Interviewer: The target is a bacterial plasmid stabilization protein: MLYKIVLTRVAEKEYGYLFKHNRPIFERVKKALHSIALDPYQGKPLKLKLKGKWSYRVGMYRIIYSIDNNILTVFILDIGHRREVYR

The starting binder is a nanobody: QVQLQESGGGLVQAGGSLRLSCAASGSGIRIFAAGWYRQAPGKQRELVAHSLSPRLIFYADSVKGRFTISRDNAKNTVYLQMNSLKPEDTAVYYCNADIFPSRRSAAEYWGQGTQVTVSS

Structure prediction before any mutation:
């Protein structure tokens, strides 16, 4: 099942930063977005205050997202360095 | 099978304009992301413009303000409008796209390239 990927403004800001300043990581994140589109349930479900959201690891970075099966869409909520995302 | 075909290249004088097109063929396909790259003789291929979505668009510094990437998802076609062309823009221009549906990693496709030559 193929999901549409939609970046929030927060995720777009970080994605744009990676494109401009860290092309190796940008390319890995792009590949991860494709993998998430193919199967968003391969990530880890988050709990407690983040219940209903998911996390996908890309080296020292994490992609935080939610899944809406009614419209077959994954909303990319944040892309950030592990230390910063969980602060 | 998916194929990308560029068109619109050619010879143009400095200061001129060209519009490149990249048509994706295939049944039931959807462009996920698309970009334009270029390669001049003796140089590495470089990214010129990248579109992940209609509003998430990036340009190389060397072309900002002069080049505009756009796409028509109904026609599965990506465009590069090139204005104020300079001799240093001379290169073979390649279309690159991630296209659904595909089970292959990244599902990345490349066109054959179109020559752009800018004379002084």
């Amino acid at each position: 099942m193929l999901y549409k990927i939609v970046l929030t403004r927060v995720a777009e800001k970080e994605y744009g930063y990676l494109f401009k300043h860290n092309r190796p990581i940008f390319e890995r994140v792009k590949k991860a977005l494709h993998s998430i589109a193919l199967d968003p349930y391969q990530g880890k479900p988050l709990k407690l205050k983040l219940k209903g959201k998911w996390s996908y690891r890309v080296g020292m970075y994490r992609i935080i997202y939610s899944i809406d099966n009614n419209i077959l869409t994954v909303f990319i909520l944040d892309i950030g360095h592990r230390r910063e995302v969980y602060r | 099978q998916v194929q990308l075909q560029e068109s619109g290249g050619g010879l143009v004088q400095a200061g001129g304009s060209l519009r490149l097109s990249c048509a994706a063929s295939g049944s039931g396909i959807r462009i996920f992301a698309a970009g334009w790259y270029r390669q001049a003789p003796g140089k590495q291929r470089e990214l010129v413009a990248h579109s992940l979505s209609p509003r998430l668009i990036f340009y190389a510094d060397s072309v900002k303000g002069r080049f505009t990437i756009s796409r028509d998802n109904a026609k599965n076609t990506v465009y590069l409008q090139m204005n104020s062309l300079k001799p240093e823009d001379t290169a073979v221009y390649y279309c690159n796209a991630d296209i659904f549906p595909s089970r292959r990693s990244a599902a990345e496709y490349w066109g054959q390239g179109t020559q752009v030559t800018v004379s002084s």

How does it sit?

Designer: Every pose and outcome here comes from structure prediction, with nothing measured at the bench. Residues are numbered sequentially along each chain, not by an antibody scheme.

The nanobody's CDR2 loop lies against a target helix. Its Leu52 rests on Tyr15 and the nearby strand residue Leu7, Phe58 covers Gly16 and Phe19, and Leu56 and Arg55 meet Glu12, the arginine through a salt bridge. His50 and framework Leu47 also touch the target's Phe19. From CDR1, Phe32 reaches the target's Ile5 and Leu33, while Phe100 in CDR3 contacts Leu2 and His34.

Interviewer: The first trial puts glycine in place of the binder's Leu52. What happens?

Designer: Predicted affinity is far lower. Leucine lies against the target's Leu7 and Tyr15, and with glycine no reliable pose emerges. Removing the side chain probably leaves a hydrophobic patch uncovered.

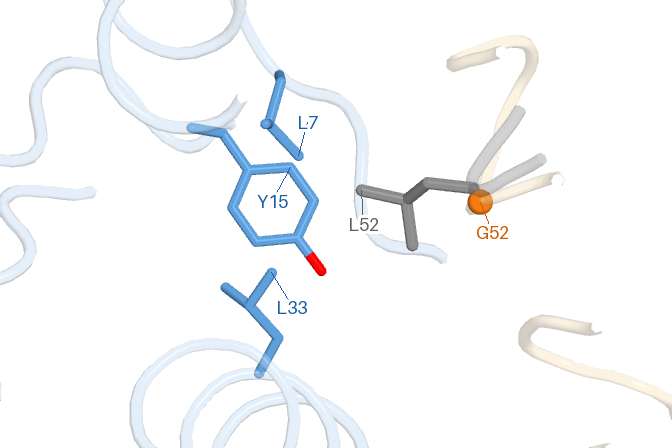
Glycine in place of Leu52 near Leu7, Tyr15 and Leu33, with the old side chain gray, the new residue orange and the target's residues blue. Throughout, dashed lines are the polar contacts of just the one model drawn; some don't hold up in repeat predictions, and the text doesn't count them.

Interviewer: And glycine in place of Ser102, in CDR3?

Designer: Predicted binding is essentially unchanged. Serine only grazes the target's His34 and Leu38, so there seems little to lose when glycine lets go. The binder's Phe32 and Leu47 gain contacts without any net benefit, and the starting design remains the parent, the best so far on which each swap is made.

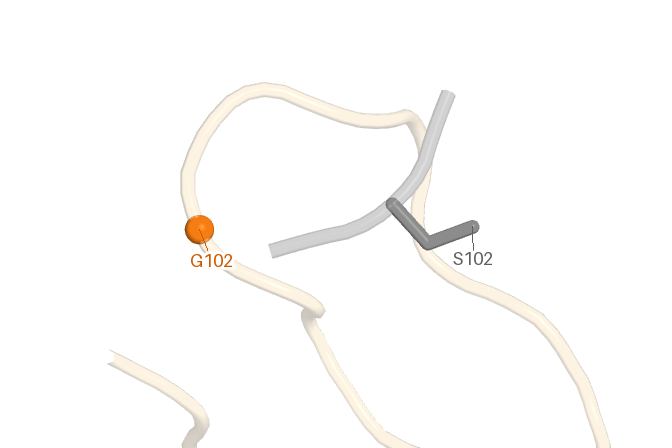
Glycine in place of Ser102, with the old binder laid onto the new pose and no target residue close enough to draw.

Interviewer: What about isoleucine in place of Arg30, in CDR1, together with glycine in place of Arg103, in CDR3?

Designer: That design is expected to be a stronger binder, and it becomes the parent. Arg30 has no lasting contact, whereas isoleucine settles against the target's Leu2. Glycine gives up Arg103's faint touch on Met1, and the binder's Phe100 gains Leu38. The added hydrophobic contact may help, but this trial cannot separate the two swaps.

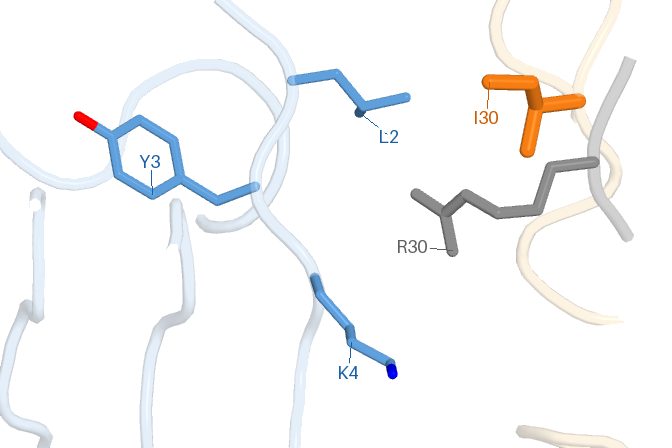
Isoleucine in place of Arg30, near the target's Leu2, Tyr3 and Lys4.

Interviewer: Next is phenylalanine in place of Leu56, with threonine in place of Ile99.

Designer: The pair is predicted to impair binding severely. In the parent, Leu56 leans on the target's Glu12, while Ile99 in CDR3 holds no consistent contact. The variant has no dependable pose. A bulky ring might crowd the helix, or threonine might unsettle CDR3, so neither can be singled out.

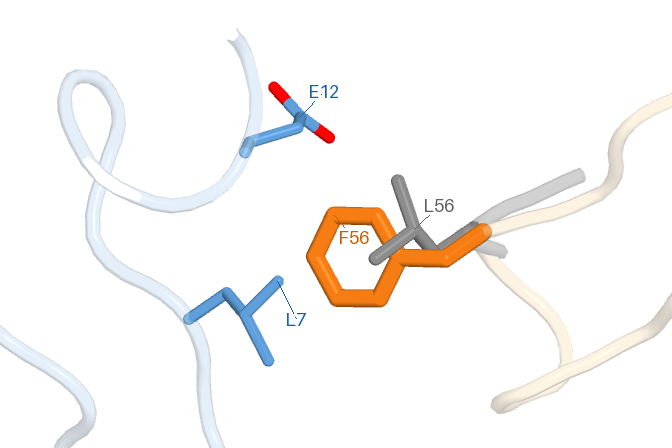
Phenylalanine in place of Leu56, near the target's Leu7 and Glu12.

Interviewer: How does glutamate in place of Ile30 fare?

Designer: It is a poorer predicted binder. The contact with the target's Leu2 disappears, plausibly because a carboxylate is a poor partner for leucine. Elsewhere, the binder's Phe32 loses His34 and its Asp98 loses a salt bridge to Lys30, although framework Tyr37 gains a hydrogen bond to that lysine.

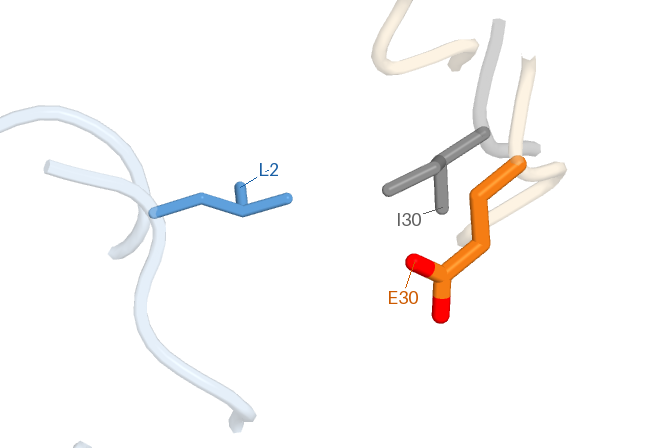
Glutamate in place of Ile30, beside the target's Leu2.

Interviewer: Back in CDR2, what does arginine in place of Phe58 do?

Designer: The result is expected to be a much weaker binder. The ring lies over the target's Gly16 and Phe19, and with arginine the complex cannot be placed with confidence. Glycine leaves an open spot on a helix that a flat ring can cover. A flexible, charged side chain likely fits it badly, especially with the target's Lys20 nearby.

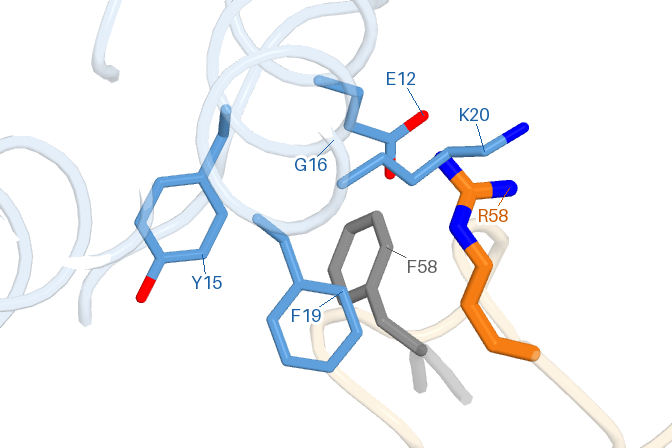
Arginine in place of Phe58, with the target's Glu12, Tyr15, Gly16, Phe19 and Lys20.

Interviewer: And glycine in place of Ala106, in CDR3?

Designer: Predicted affinity stays about level, so the parent stands. Alanine's contact with the target's His34 fades to a graze. The binder's Phe32 and Asp98 also lose His34, and Ile30 loses Leu2. In exchange, Phe32 reaches Leu7, Ser53 reaches Glu12 and Pro101 reaches Leu2, and the shifts appear to cancel.

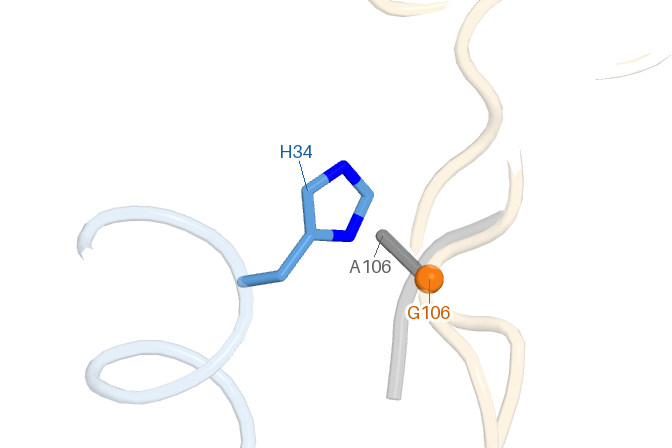
Glycine in place of Ala106 near the target's His34, with the old binder laid onto the new pose.

Interviewer: What comes of leucine in place of Phe32?

Designer: Predicted affinity drops. The parent's ring spans the target's Ile5, Leu33 and His34, while the leucine variant yields no trustworthy pose. Hydrophobicity alone is apparently not enough here, though there are no new contacts to show why.

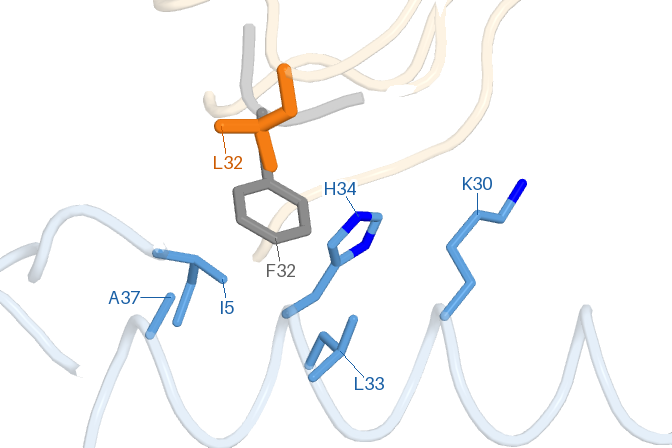
Leucine in place of Phe32, with the target's Ile5, Lys30, Leu33, His34 and Ala37.

Interviewer: Then methionine in place of Ser105, in CDR3?

Designer: This swap is predicted to impair binding. Serine skims the target's Leu38, and methionine skims His34, Ser35 and Leu38 without settling on any. The longer side chain finds no real packing, but the contacts don't clearly explain the loss.

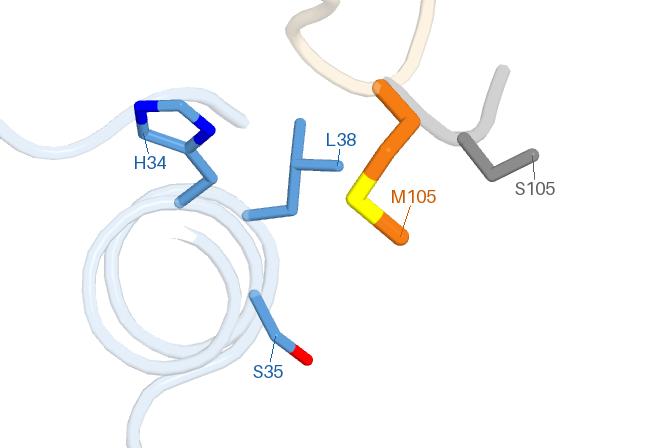
Methionine in place of Ser105, near the target's His34, Ser35 and Leu38.

Interviewer: What about tyrosine in place of Asp98, also in CDR3?

Designer: It is a better predicted binder and takes over as parent. Aspartate touches the target's Lys30 and His34, forming a salt bridge with the lysine. Tyrosine gives up that bridge but keeps both contacts and adds Lys31. Lysines have long hydrocarbon stems, and a ring lying along them may be worth more than an exposed charge pair. The binder's Ala33 and Tyr37 also engage Lys30, while Ile30 slips off Leu2.

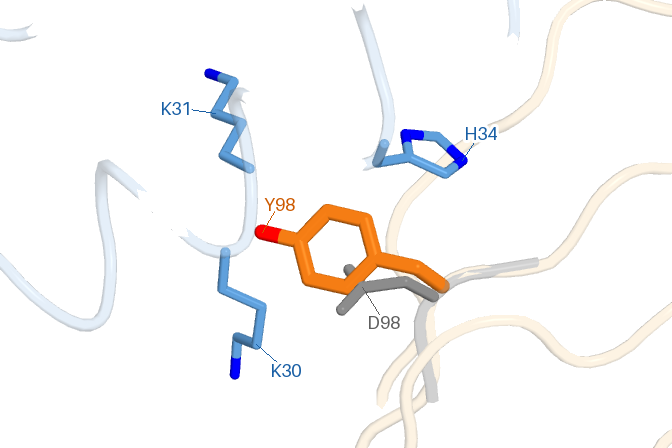
Tyrosine in place of Asp98, with the target's Lys30, Lys31 and His34.

Interviewer: On that parent, how does lysine in place of Phe32 do?

Designer: It is predicted to bind about as well, and is not carried forward. Lysine leaves the target's Ile5, Leu33 and His34 for Leu2. The binder's Ala33, His50 and Phe100 also lose their contacts with Lys30, Phe19 and His34, respectively. The contacts don't explain why this is tolerated when leucine, on the earlier parent, is not.

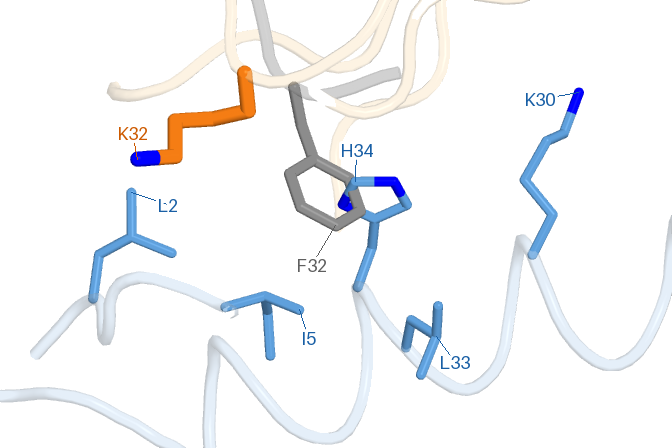
Lysine in place of Phe32, with the target's Leu2, Ile5, Lys30, Leu33 and His34.

Interviewer: And asparagine in place of Phe32, along with isoleucine in place of Leu52?

Designer: Predicted affinity falls sharply. Of the ring's partners on the target, asparagine retains only a brush with His34. Leu52 touches Leu7, Tyr15 and Leu33 in this parent, but isoleucine keeps just Tyr15. The binder's Ala33 and Tyr98 lose Lys30, and His50 loses Phe19. Both swaps withdraw from the hydrophobic patch, so either could be responsible.

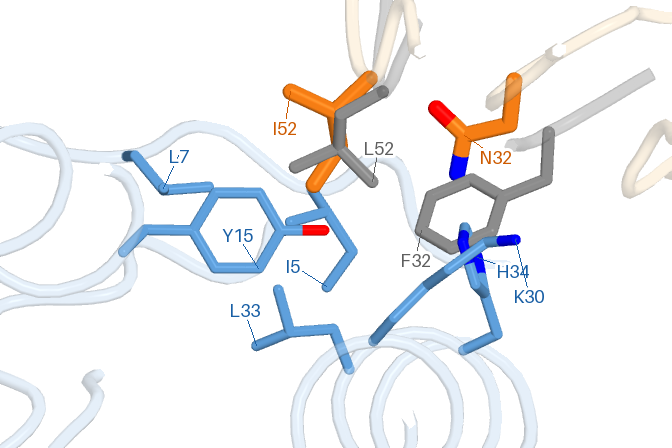
Isoleucine in place of Leu52 and asparagine in place of Phe32, with the target's Ile5, Leu7, Tyr15, Lys30, Leu33 and His34.

Interviewer: What does isoleucine in place of Leu52 do alone?

Designer: It makes a far poorer predicted binder, with no well-defined pose. This swap is therefore enough for a large loss without the asparagine. Isoleucine matches leucine in size but branches nearer the backbone. Taken with the glycine result, that suggests reaching the target's Leu7, Tyr15 and Leu33 takes leucine's particular shape.

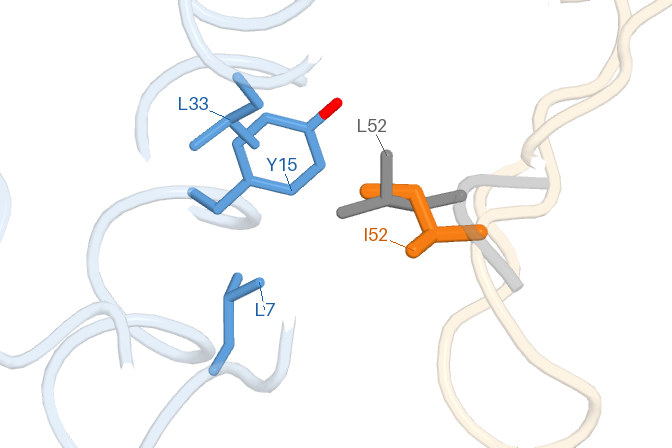
Isoleucine in place of Leu52, with the target's Leu7, Tyr15 and Leu33.

Interviewer: How about tryptophan in place of Tyr98?

Designer: That is expected to be a much weaker binder. Tryptophan keeps the target's Lys31 and His34, and even hydrogen bonds to the histidine, but it loses Lys30. So does the binder's Ala33, while Phe32 gains Ala37. Both aspartate and tyrosine hold Lys30, so the larger ring may cost a contact that matters more than the new bond.

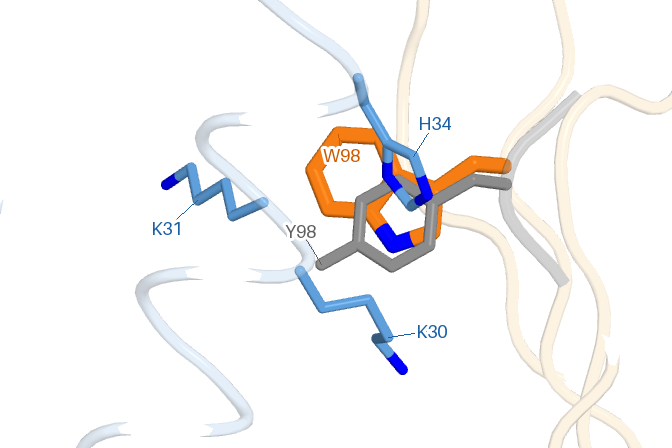
Tryptophan in place of Tyr98, with the target's Lys30, Lys31 and His34.

Interviewer: What happens with glycine in place of Ala106, now that the parent carries Tyr98?

Designer: This time predicted affinity is higher, and the swap is kept. Alanine only brushes the target's His34 and Leu38 here, and glycine makes no persistent contact, so contacts don't account for the gain. Glycine's backbone freedom may help CDR3 settle around the tyrosine. A swap that is neutral in one parent can matter in another.

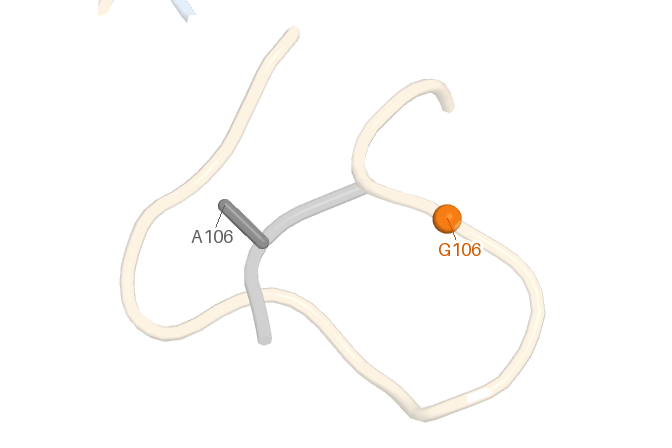
Glycine in place of Ala106, with the old binder laid onto the new pose and no target residue near enough to draw.

Interviewer: And arginine in place of Gly103, restoring the starting residue?

Designer: It is predicted to improve binding, giving a new parent. Glycine has no stable contact, whereas arginine now lies against the target's Leu2, presumably through its hydrocarbon stem. That hints that Ile30 supplies the gain in the earlier paired swap, though the surroundings have since changed.

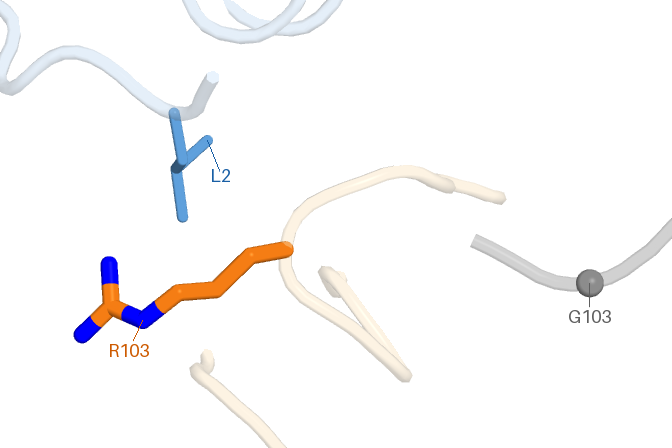
Arginine in place of Gly103, beside the target's Leu2.

Interviewer: Which design comes out best overall?

Designer: This last one, which carries isoleucine in place of Arg30, tyrosine in place of Asp98 and glycine in place of Ala106. Its modelled interface is confident, and it is expected to be a far stronger binder than the start. Its sequence is: QVQLQESGGGLVQAGGSLRLSCAASGSGIIIFAAGWYRQAPGKQRELVAHSLSPRLIFYADSVKGRFTISRDNAKNTVYLQMNSLKPEDTAVYYCNAYIFPSRRSGAEYWGQGTQVTVSS

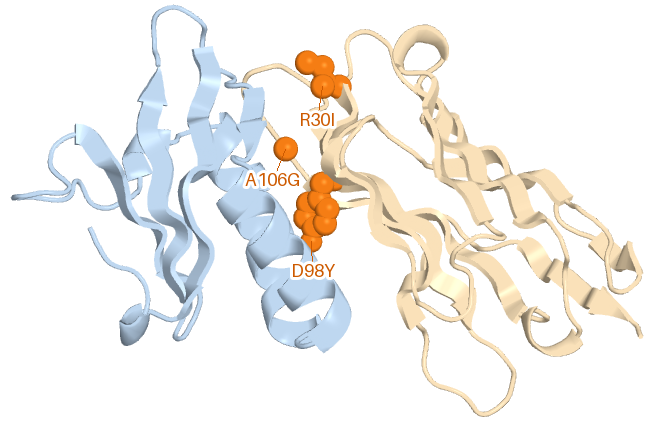
The whole final complex, with the target pale blue, the binder pale orange and the side chains that differ from the start as orange spheres.

Interviewer: So what does this target want from a binder?

Designer: The predictions favor well-fitted hydrophobic and aromatic side chains on its helices and the adjoining strand. They call for leucine at binder position 52, against Leu7, Tyr15 and Leu33, and phenylalanine at 58, over Tyr15, Gly16 and Phe19. At 98 they prefer tyrosine, lying along Lys30, Lys31 and His34. Phenylalanine suits 32, although lysine is tolerated there.

Around that core, isoleucine does better than glutamate at 30, though its Leu2 contact does not persist. With Tyr98 present, glycine is favored at 106 and arginine at 103. The binder's Tyr37, Leu47, His50, Arg55 and Phe100 also support the modelled interface, but no trial varies them.

The predictions argue against glycine or isoleucine at 52, arginine at 58, tryptophan at 98, leucine at 32, methionine at 105, and the pairing of phenylalanine at 56 with threonine at 99. At 52 and 98 especially, even a chemically similar side chain can bring a large loss in predicted affinity.